# Shaping a minibinder against N-(5'-phosphoribosyl)anthranilate isomerase

The binder covers a patch of N-(5'-phosphoribosyl)anthranilate isomerase where the face of a helix lies beside a proline-rich stretch and a short piece of strand. The patch mixes nonpolar side chains with charged ones.

Target sequence: MPHPTLRIKVCGLTSVAQALASATAGADWVGLNFHPGSPRRVDPALAAEIVAALPRTTEAVGLFVDRPPDEVAALADRIGLGIVQLHGQEPPEDLGRLGHLRLVRAFRIGSADAVAAMVAYLRRAEDLGRGPDEVLVDAYVPGCDGGTGQAIADHLFPLLPPLPRLILAGGLTPENVAERVARVRPWMVDVASGVESAPGQKDPDRVVAFIQAARSAVSTAP

Starting binder, 66 residues: QNDEDFILNPSRLLQWADQYLKIKFEVKRAEGTTLTPEELQKIKDFLLSVGFSEEKFDEAVKKHGQ

The two are predicted to dock like this:
């Protein structure tokens, strides 16, 4: 019978070649960042090229931060994106305005209060008639050398509510993802900088290693 | 389709809310303190707002507040 399959997202792709290499390595989703402040930002023309080039087994996700929902929808339609990720302070009222798009709602969590705020947000979205399709939890603490970020994540994982389509993100690497998968049991893992040689420059060997490590952690479960 | 939605399932919400409250008490004990009545009321208001019942809240406080 089918085993649970861990899904893999590689985020911050900045070229057609990197997106195709990630898809070939086994990524289920590739992330395209439209936030102007990101070193991984792509313009709409490049995003359209990536979307057109991807095999049918791999979907593109557009990442947006605090953009008006009508603008997000218009850009997604123009490029051919079926999935959008909201990673800012977008209010729950925006979710219903994104029509037929599959929605990832991302939350930066660095405290128990942030977890509580996430739960309140999701409850409110359901009361308004549209919750997200997936929830992404980003446990990375900016400016940390890794050790502090990991300590925060360890302390917060027991507080996470049971999220059936949880995307785990924030500081994941080929070296730590297996342990995180075993502990959190997410629906998908998301990696950006942990498989890069420089911001926006994916290291193909690290992408392969990440995917293999993440999937091996699932295959050892009873 | 909300049948798999994590928050709308009352059983999952009860389990999460119980664990959340347990941890809030444990943090205070590690600090050598306890939740004040004001802090506890704020937590209660939050948990009720997301669907946790007052009865279950009171049970959880008795269980974890020792």
């Amino acid at each position: 019978m089918p085993h649970p399959t861990l899904r893999i997202k590689v985020c911050g792709l900045t070229s057609v070649a990197q997106a195709l290499a990630s898809a070939t390595a086994g990524a289920d989703w590739v992330g395209l960042n439209f936030h102007p402040g990101s070193p991984r930002r792509v313009d709409p023309a490049l995003a359209a090229e990536i979307v057109a080039a991807l095999p049918r087994t791999t979907e593109a996700v557009g990442l947006f931060v605090d953009r008006p929902p009508d603008e997000v929808a218009a850009l997604a339609d123009r490029i051919g994106l079926g999935i959008v990720q909201l990673h800012g302070q977008e209010p729950p009222e925006d979710l219903g305005r994104l029509g037929h798009l599959r929605l990832v709602r991302a939350f930066r969590i660095g405290s128990a209060d942030a977890v509580a705020a996430m739960v309140a947000y999701l409850r409110r979205a359901e009361d308004l008639g549209r919750g997200p399709d997936e929830v992404l939890v980003d446990a990375y603490v900016p400016g940390c050398d890794g050790g502090t970020g990991q300590a925060i994540a360890d302390h917060l994982f027991p507080l996470l509510p049971p999220l059936p389509r949880l995307i785990l993100a924030g500081g994941l690497t080929p070296e730590n993802v297996a342990e995180r998968v075993a502990r959190v049991r997410p629906w998908m893992v998301d990696v950006a900088s942990g498989v890069e040689s420089a911001p926006g420059q994916k290291d193909p060997d690290r992408v392969v290693a990440f995917i293999q490590a993440a999937r091996s952690a699932v295959s050892t479960a009873p | 389709q909300n049948d798999e939605d994590f928050i709308l399932n009352p059983s999952r919400l009860l389990q999460w809310a119980d664990q959340y409250l347990k941890i809030k008490f444990e943090v205070k004990r590690a600090e050598g303190t306890t939740l004040t009545p004001e802090e506890l009321q704020k937590i209660k208001d939050f948990l009720l707002s997301v669907g946790f019942s007052e009865e279950k809240f009171d049970e959880a406080v008795k269980k974890h507040g020792q």

Residues numbered above 100 here always belong to the target, and every change is made in the binder. All structures and rankings below come from computation, with no experimental measurement behind them. Each candidate is compared with the parent sequence, meaning the best design so far.

## D5K

What does reversing a loop charge with D5K do? The candidate ranks about the same and is set aside. The starting binder cannot be placed reliably on the target, and K5 finds no consistent partner there.

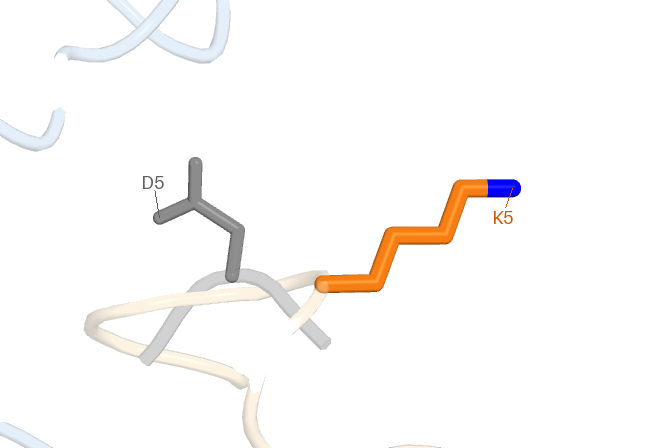
D5K, with the old binder laid onto the new pose, the old side chain gray and the new one orange; target residues, otherwise blue, are too distant to draw. The close-ups each come from a single predicted structure, whose polar contacts are dashed; the text follows the consensus of the predictions, so the two can differ.

## F6M/I7Y

Does F6M/I7Y, which moves an aromatic ring one step along the loop, matter? The ranking is essentially unchanged, so the starting sequence stays. Neither version docks convincingly, leaving no contacts to compare.

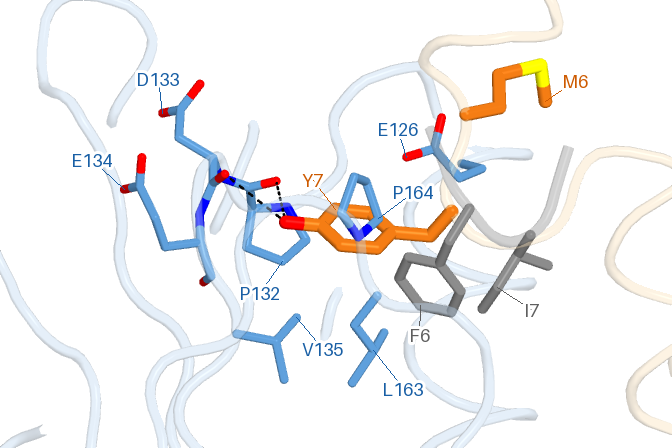
F6M/I7Y near target E126, P132 to V135, L163 and P164.

## E4D

How does the shorter acid of E4D fare? It ranks level with the parent sequence and is not kept. The loop retains its charge, and the binder's placement remains uncertain.

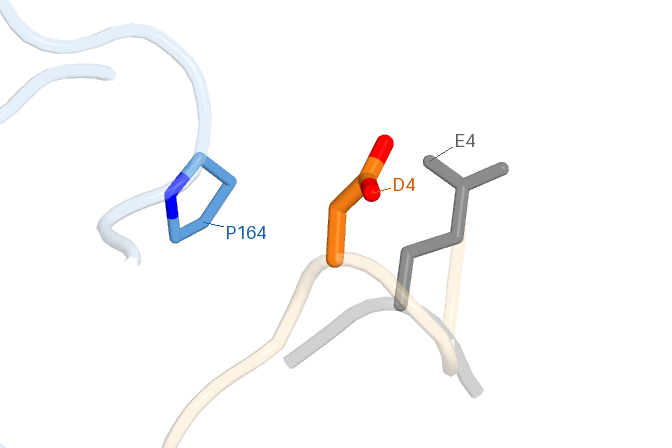
E4D beside target P164, with the old binder laid onto the new pose.

## I23Y

What happens when I23Y puts an aromatic ring in helix 1? This candidate ranks far higher and becomes the parent sequence. The binder now has a defined position, with Y23 resting against target A112, H155 and L159. Tyrosine's long, flat side chain probably spans these separate stretches of the target in a way that compact isoleucine cannot.

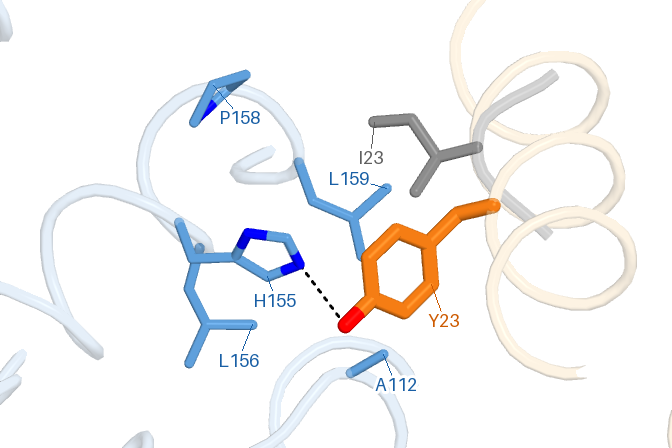
I23Y among target A112, H155, L156, P158 and L159.

## K24Y

What about a tyrosine next door, through K24Y? It ranks lower, and K24 stays. The lysine forms a salt bridge with target D113. Tyrosine hydrogen-bonds to that acid and leans on A112, while binder L13 gains contact with R123, but these additions apparently do not repay the lost charge pair.

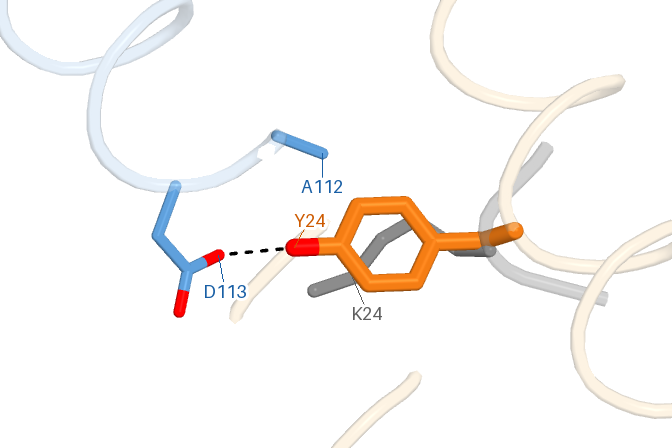
K24Y beside target A112 and D113.

## R12F/Y20N

How does helix 1 respond to R12F/Y20N? The pair ranks far lower and is dropped. In the parent sequence, R12 only grazes target P162, whereas Y20 lies against A112, A116 and L159 and hydrogen-bonds to D113. The candidate has no dependable placement. Losing the tyrosine seems the likelier cause, though the two changes are not separated.

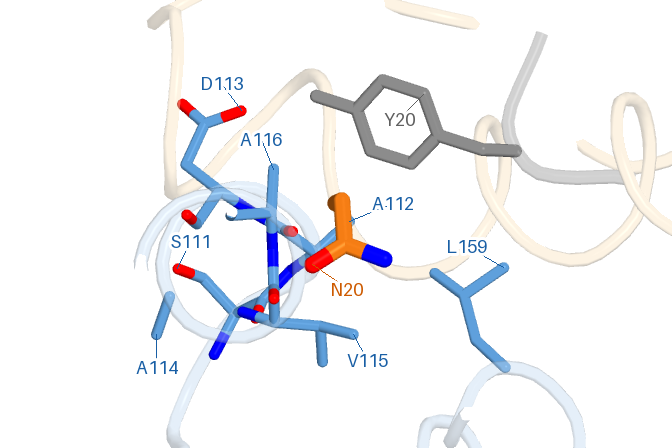
Y20N laid onto the earlier design's pose, near target A112, D113, A116 and L159.

## N2Y

Does N2Y, near the start of the chain, alter the ranking? Hardly at all, and the parent sequence stands. N2 brushes target P162, while Y2 rests on R123 and hydrogen-bonds to it. The binder shifts: F6 trades P162 for E126, I7 gains V135 and a backbone hydrogen bond to E126, and L8 leaves E126. The gains and losses seem to cancel.

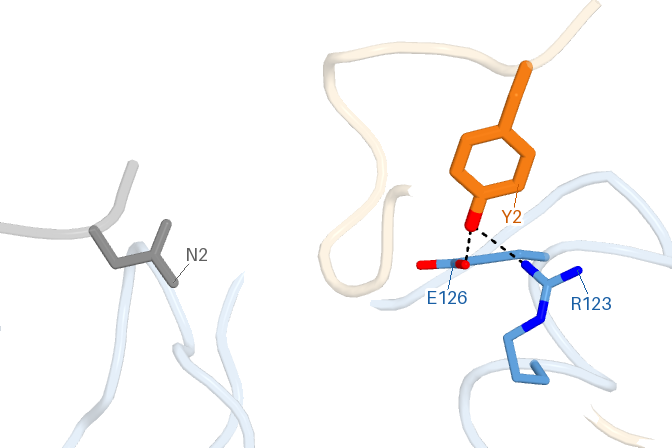
N2Y with target R123 and E126, the old binder laid onto the new pose.

## W16L/V50I

What follows from W16L/V50I, one change in each helix? The result ranks far lower, and neither is kept. W16 covers target V115, A116, V119 and P161 and hydrogen-bonds to the L159 backbone, while V50 meets A120. With both replaced, the binder no longer docks reliably. Leucine may be too small for that nonpolar surface, although V50I could contribute.

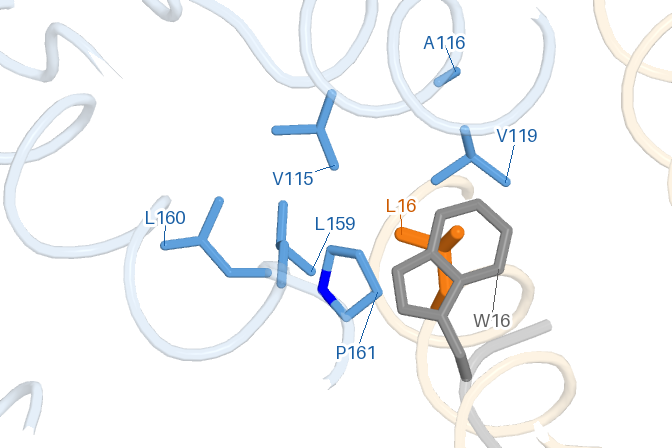
W16L facing target V115, A116, V119 and L159 to P161.

## L8R/V50Y

Where do the longer side chains of L8R/V50Y leave the design? It ranks lower, so both are discarded. R8 keeps L8's contact with target E126 and adds a salt bridge. In helix 2, Y50 extends beyond A120 to V119 and R123 and hydrogen-bonds to the A120 backbone. Binder Y23 also reaches L156. These richer contacts do not explain the decline.

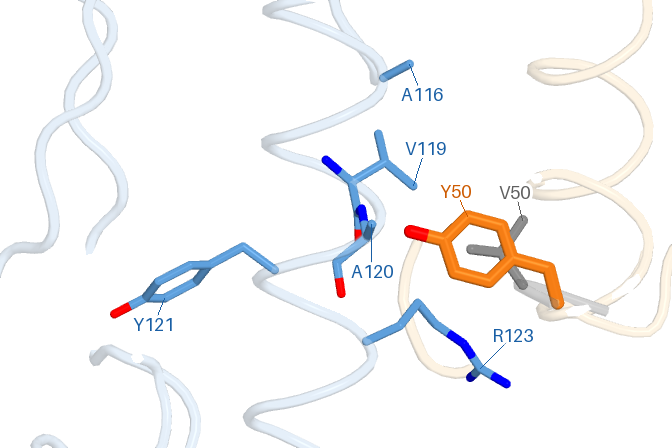
V50Y beside target A116, V119, A120, Y121 and R123.

## W16I

What does W16I do on its own? It ranks far lower, and the parent sequence is retained. Tryptophan's contacts around target V115, V119 and P161 give way to an uncertain placement. Together with the leucine candidate, this suggests that a branched aliphatic side chain cannot cover the surface as a broad ring does.

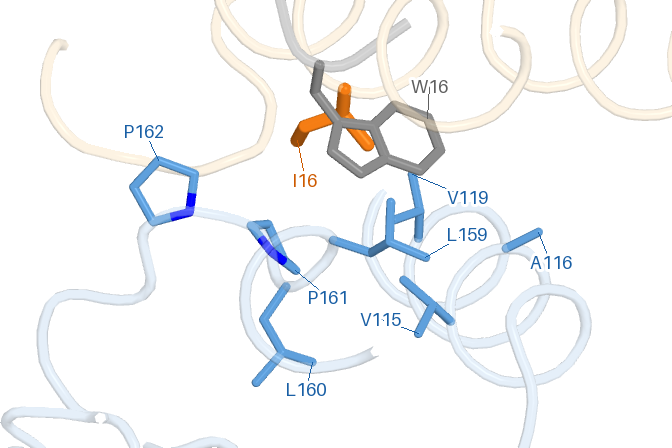
W16I facing target V115, A116, V119 and L159 to P162.

## F6A/Y20I

How does F6A/Y20I compare? It ranks far below the parent sequence and is rejected. Binder F6 had touched target V119, P161 and P162, and Y20 had covered A112, A116 and L159. Without these rings, no trustworthy arrangement emerges. Either loss could be responsible.

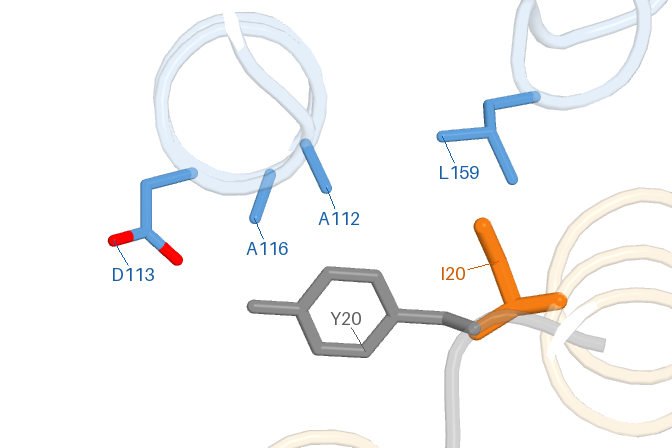
Y20I near target A112, D113, A116 and L159.

## Y20L

And the single change Y20L? This too ranks far lower, leaving Y20 in place. Leucine is nonpolar, but it lacks both the ring that lies on the target and the hydroxyl that reaches D113, and the docking becomes uncertain. Position 20 therefore matters on its own, plausibly accounting for much of the decline with asparagine and isoleucine.

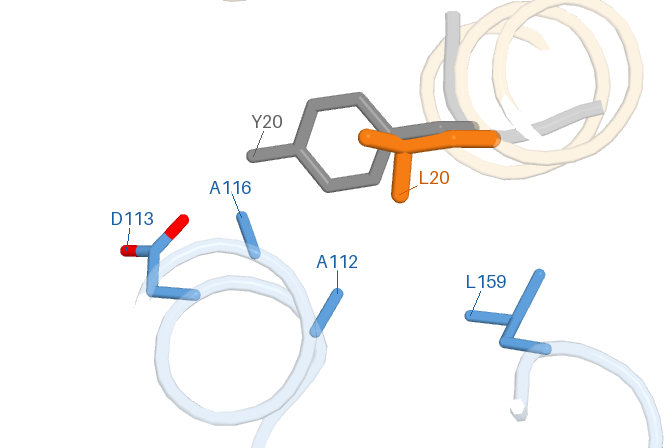
Y20L near target A112, D113, A116 and L159.

## Q19M/Y23I

What comes of Q19M/Y23I, which restores the starting residue at position 23? The candidate ranks far lower and goes no further. Q19 skims target L159, and M19 is similarly peripheral at P158 and L159. I23 keeps L159 but loses tyrosine's reach to A112 and H155, the more likely source of the decline.

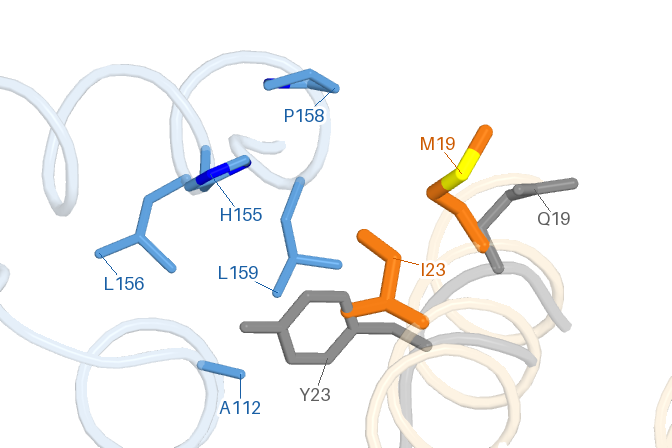
Q19M/Y23I with target A112, H155, L156, P158 and L159.

## Y23M/F46Y

How do the helices take Y23M/F46Y? The design ranks far lower, and both changes are dropped. Y23 had spanned target A112, H155 and L159, while F46 in helix 2 had rested on A116. Now the binder lacks a credible position. Flexible methionine may substitute poorly for a ring, but the new hydroxyl at position 46 could also interfere.

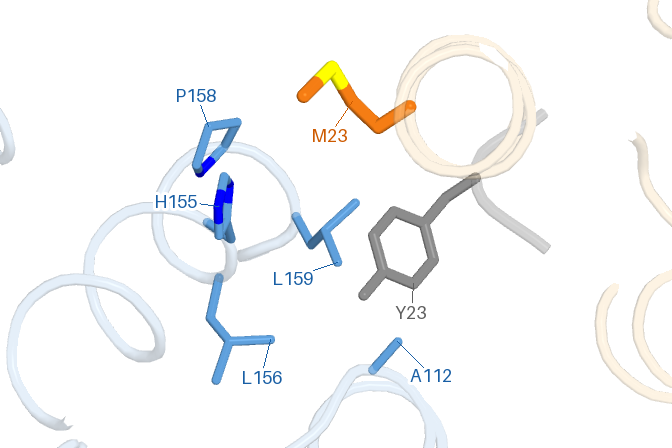
Y23M among target A112, H155, L156, P158 and L159.

## I7H/R12M

What is the effect of I7H/R12M? The ranking holds about steady, so the parent sequence remains. I7 lies against target L122, R123 and E126, with a backbone hydrogen bond to R123, whereas H7 merely brushes E126. M12, however, sits more fully on P162 than arginine does. As the binder shifts, F6 trades P162 for L122, and L8 swaps its packing against E126 for a backbone hydrogen bond. The loop seems able to compensate by rearranging.

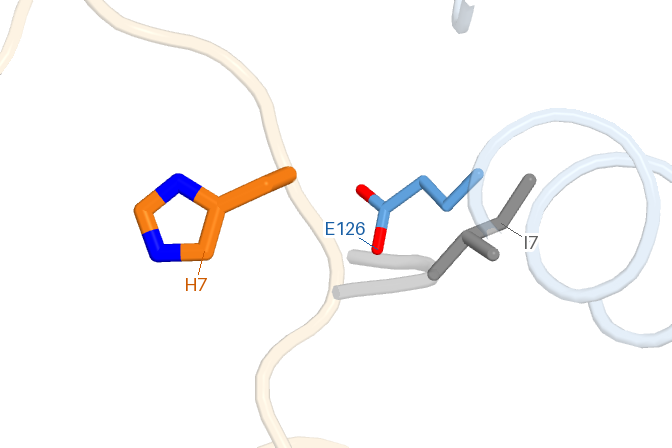
I7H beside target E126, with the old binder laid onto the new pose.

## R12A/W16F

What happens when R12A/W16F shrinks two side chains in helix 1? The candidate ranks higher and is the new parent sequence. A12 settles against target P162, which arginine only grazed. F16 retains V115, A116, V119 and P161 without tryptophan's hydrogen bond, suggesting that the aromatic face is what matters.

The binder also moves: L8 leaves E126 for the nonpolar V119, L122 and P161, while F6 loses P162 and Y20 loses L159. That better-matched setting for leucine may help, but neither change can be credited alone.

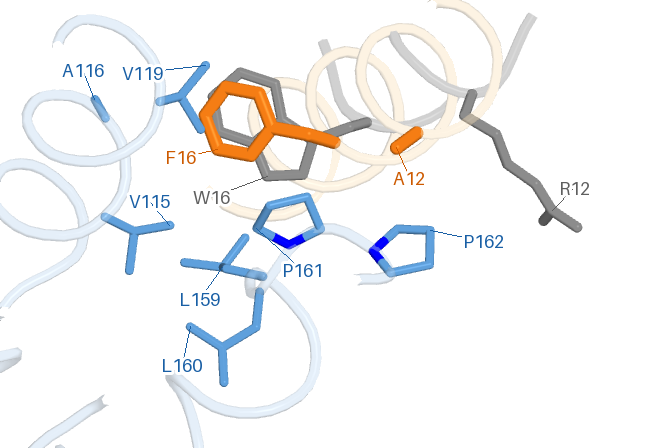
R12A/W16F facing target V115, A116, V119 and L159 to P162.

## Q19I

Does making position 19 nonpolar with Q19I move the ranking? Yes, it ranks lower, and glutamine stays. Q19 lightly touches target P158 and L159. Isoleucine sits more firmly on L159, but binder Y20 loses its hydrogen bond to D113. The branched side chain may disturb how its neighbors meet the target.

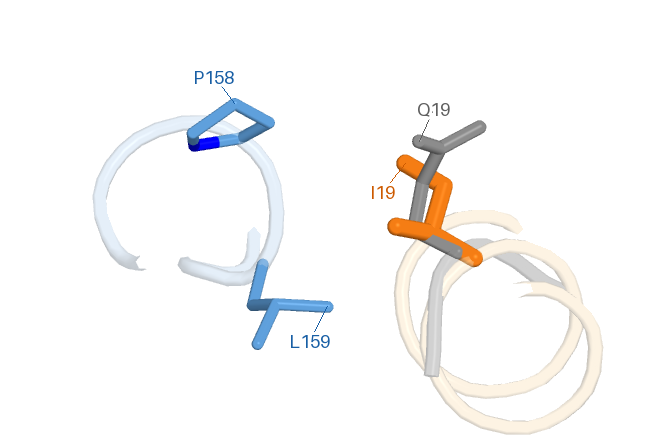
Q19I beside target P158 and L159.

## N9P/L21V

Where does N9P/L21V land? It ranks higher, and both changes are carried forward. N9 has no lasting target contact, whereas P9 rests against P164. Position 21, in helix 1, makes no steady contact in either form. Elsewhere, binder I7 trades L122 for E134, L8 trades V119 for L163, and Q19 settles onto P158. Proline may steady the loop by restricting its backbone, though an indirect effect of L21V remains possible.

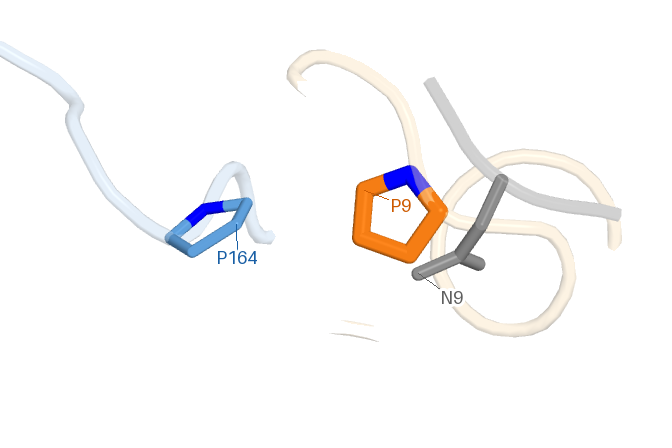
N9P beside target P164.

## The design with N9P/R12A/W16F/L21V/I23Y

The best design overall carries these five changes. It ranks far higher than the start, and its interface is predicted with confidence.

Final sequence: QNDEDFILPPSALLQFADQYVKYKFEVKRAEGTTLTPEELQKIKDFLLSVGFSEEKFDEAVKKHGQ

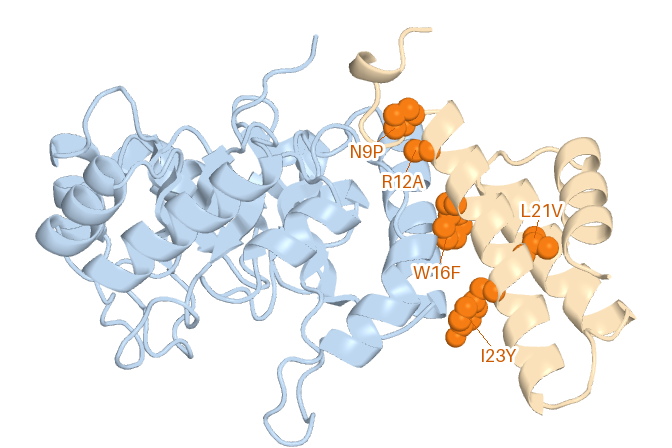
The whole final complex, with the target pale blue, the binder pale orange and side chains that differ from the start as orange spheres.

## What this target wants from a binder

The predictions favor an aromatic stripe along helix 1. In the final model, F16 covers target V115, A116 and V119, Y20 meets A116 and L159, and Y23 joins A112 to L159. Beside the stripe, a positive K24 pairs with D113. Glutamine is preferred to isoleucine at position 19, next to P158 and L159, while small A12 and polar Q15 lie against P162.

Helix 2 adds nonpolar support, with F46 on target A116 and V50 on V119, A120 and R123. In the favored loop, I7 meets P132, E134 and V135, L8 nestles among L122, R123, P161 and L163, and P9 touches P164. Backbone hydrogen bonds link binder E4 to R165 and V50 to R123.

For predicted binding, avoid replacing the rings at positions 16, 20 and 23 with aliphatic or small polar side chains, and avoid giving up the charge at 24. Extra contacts alone are a poor guide, since several candidates gain them and rank no higher.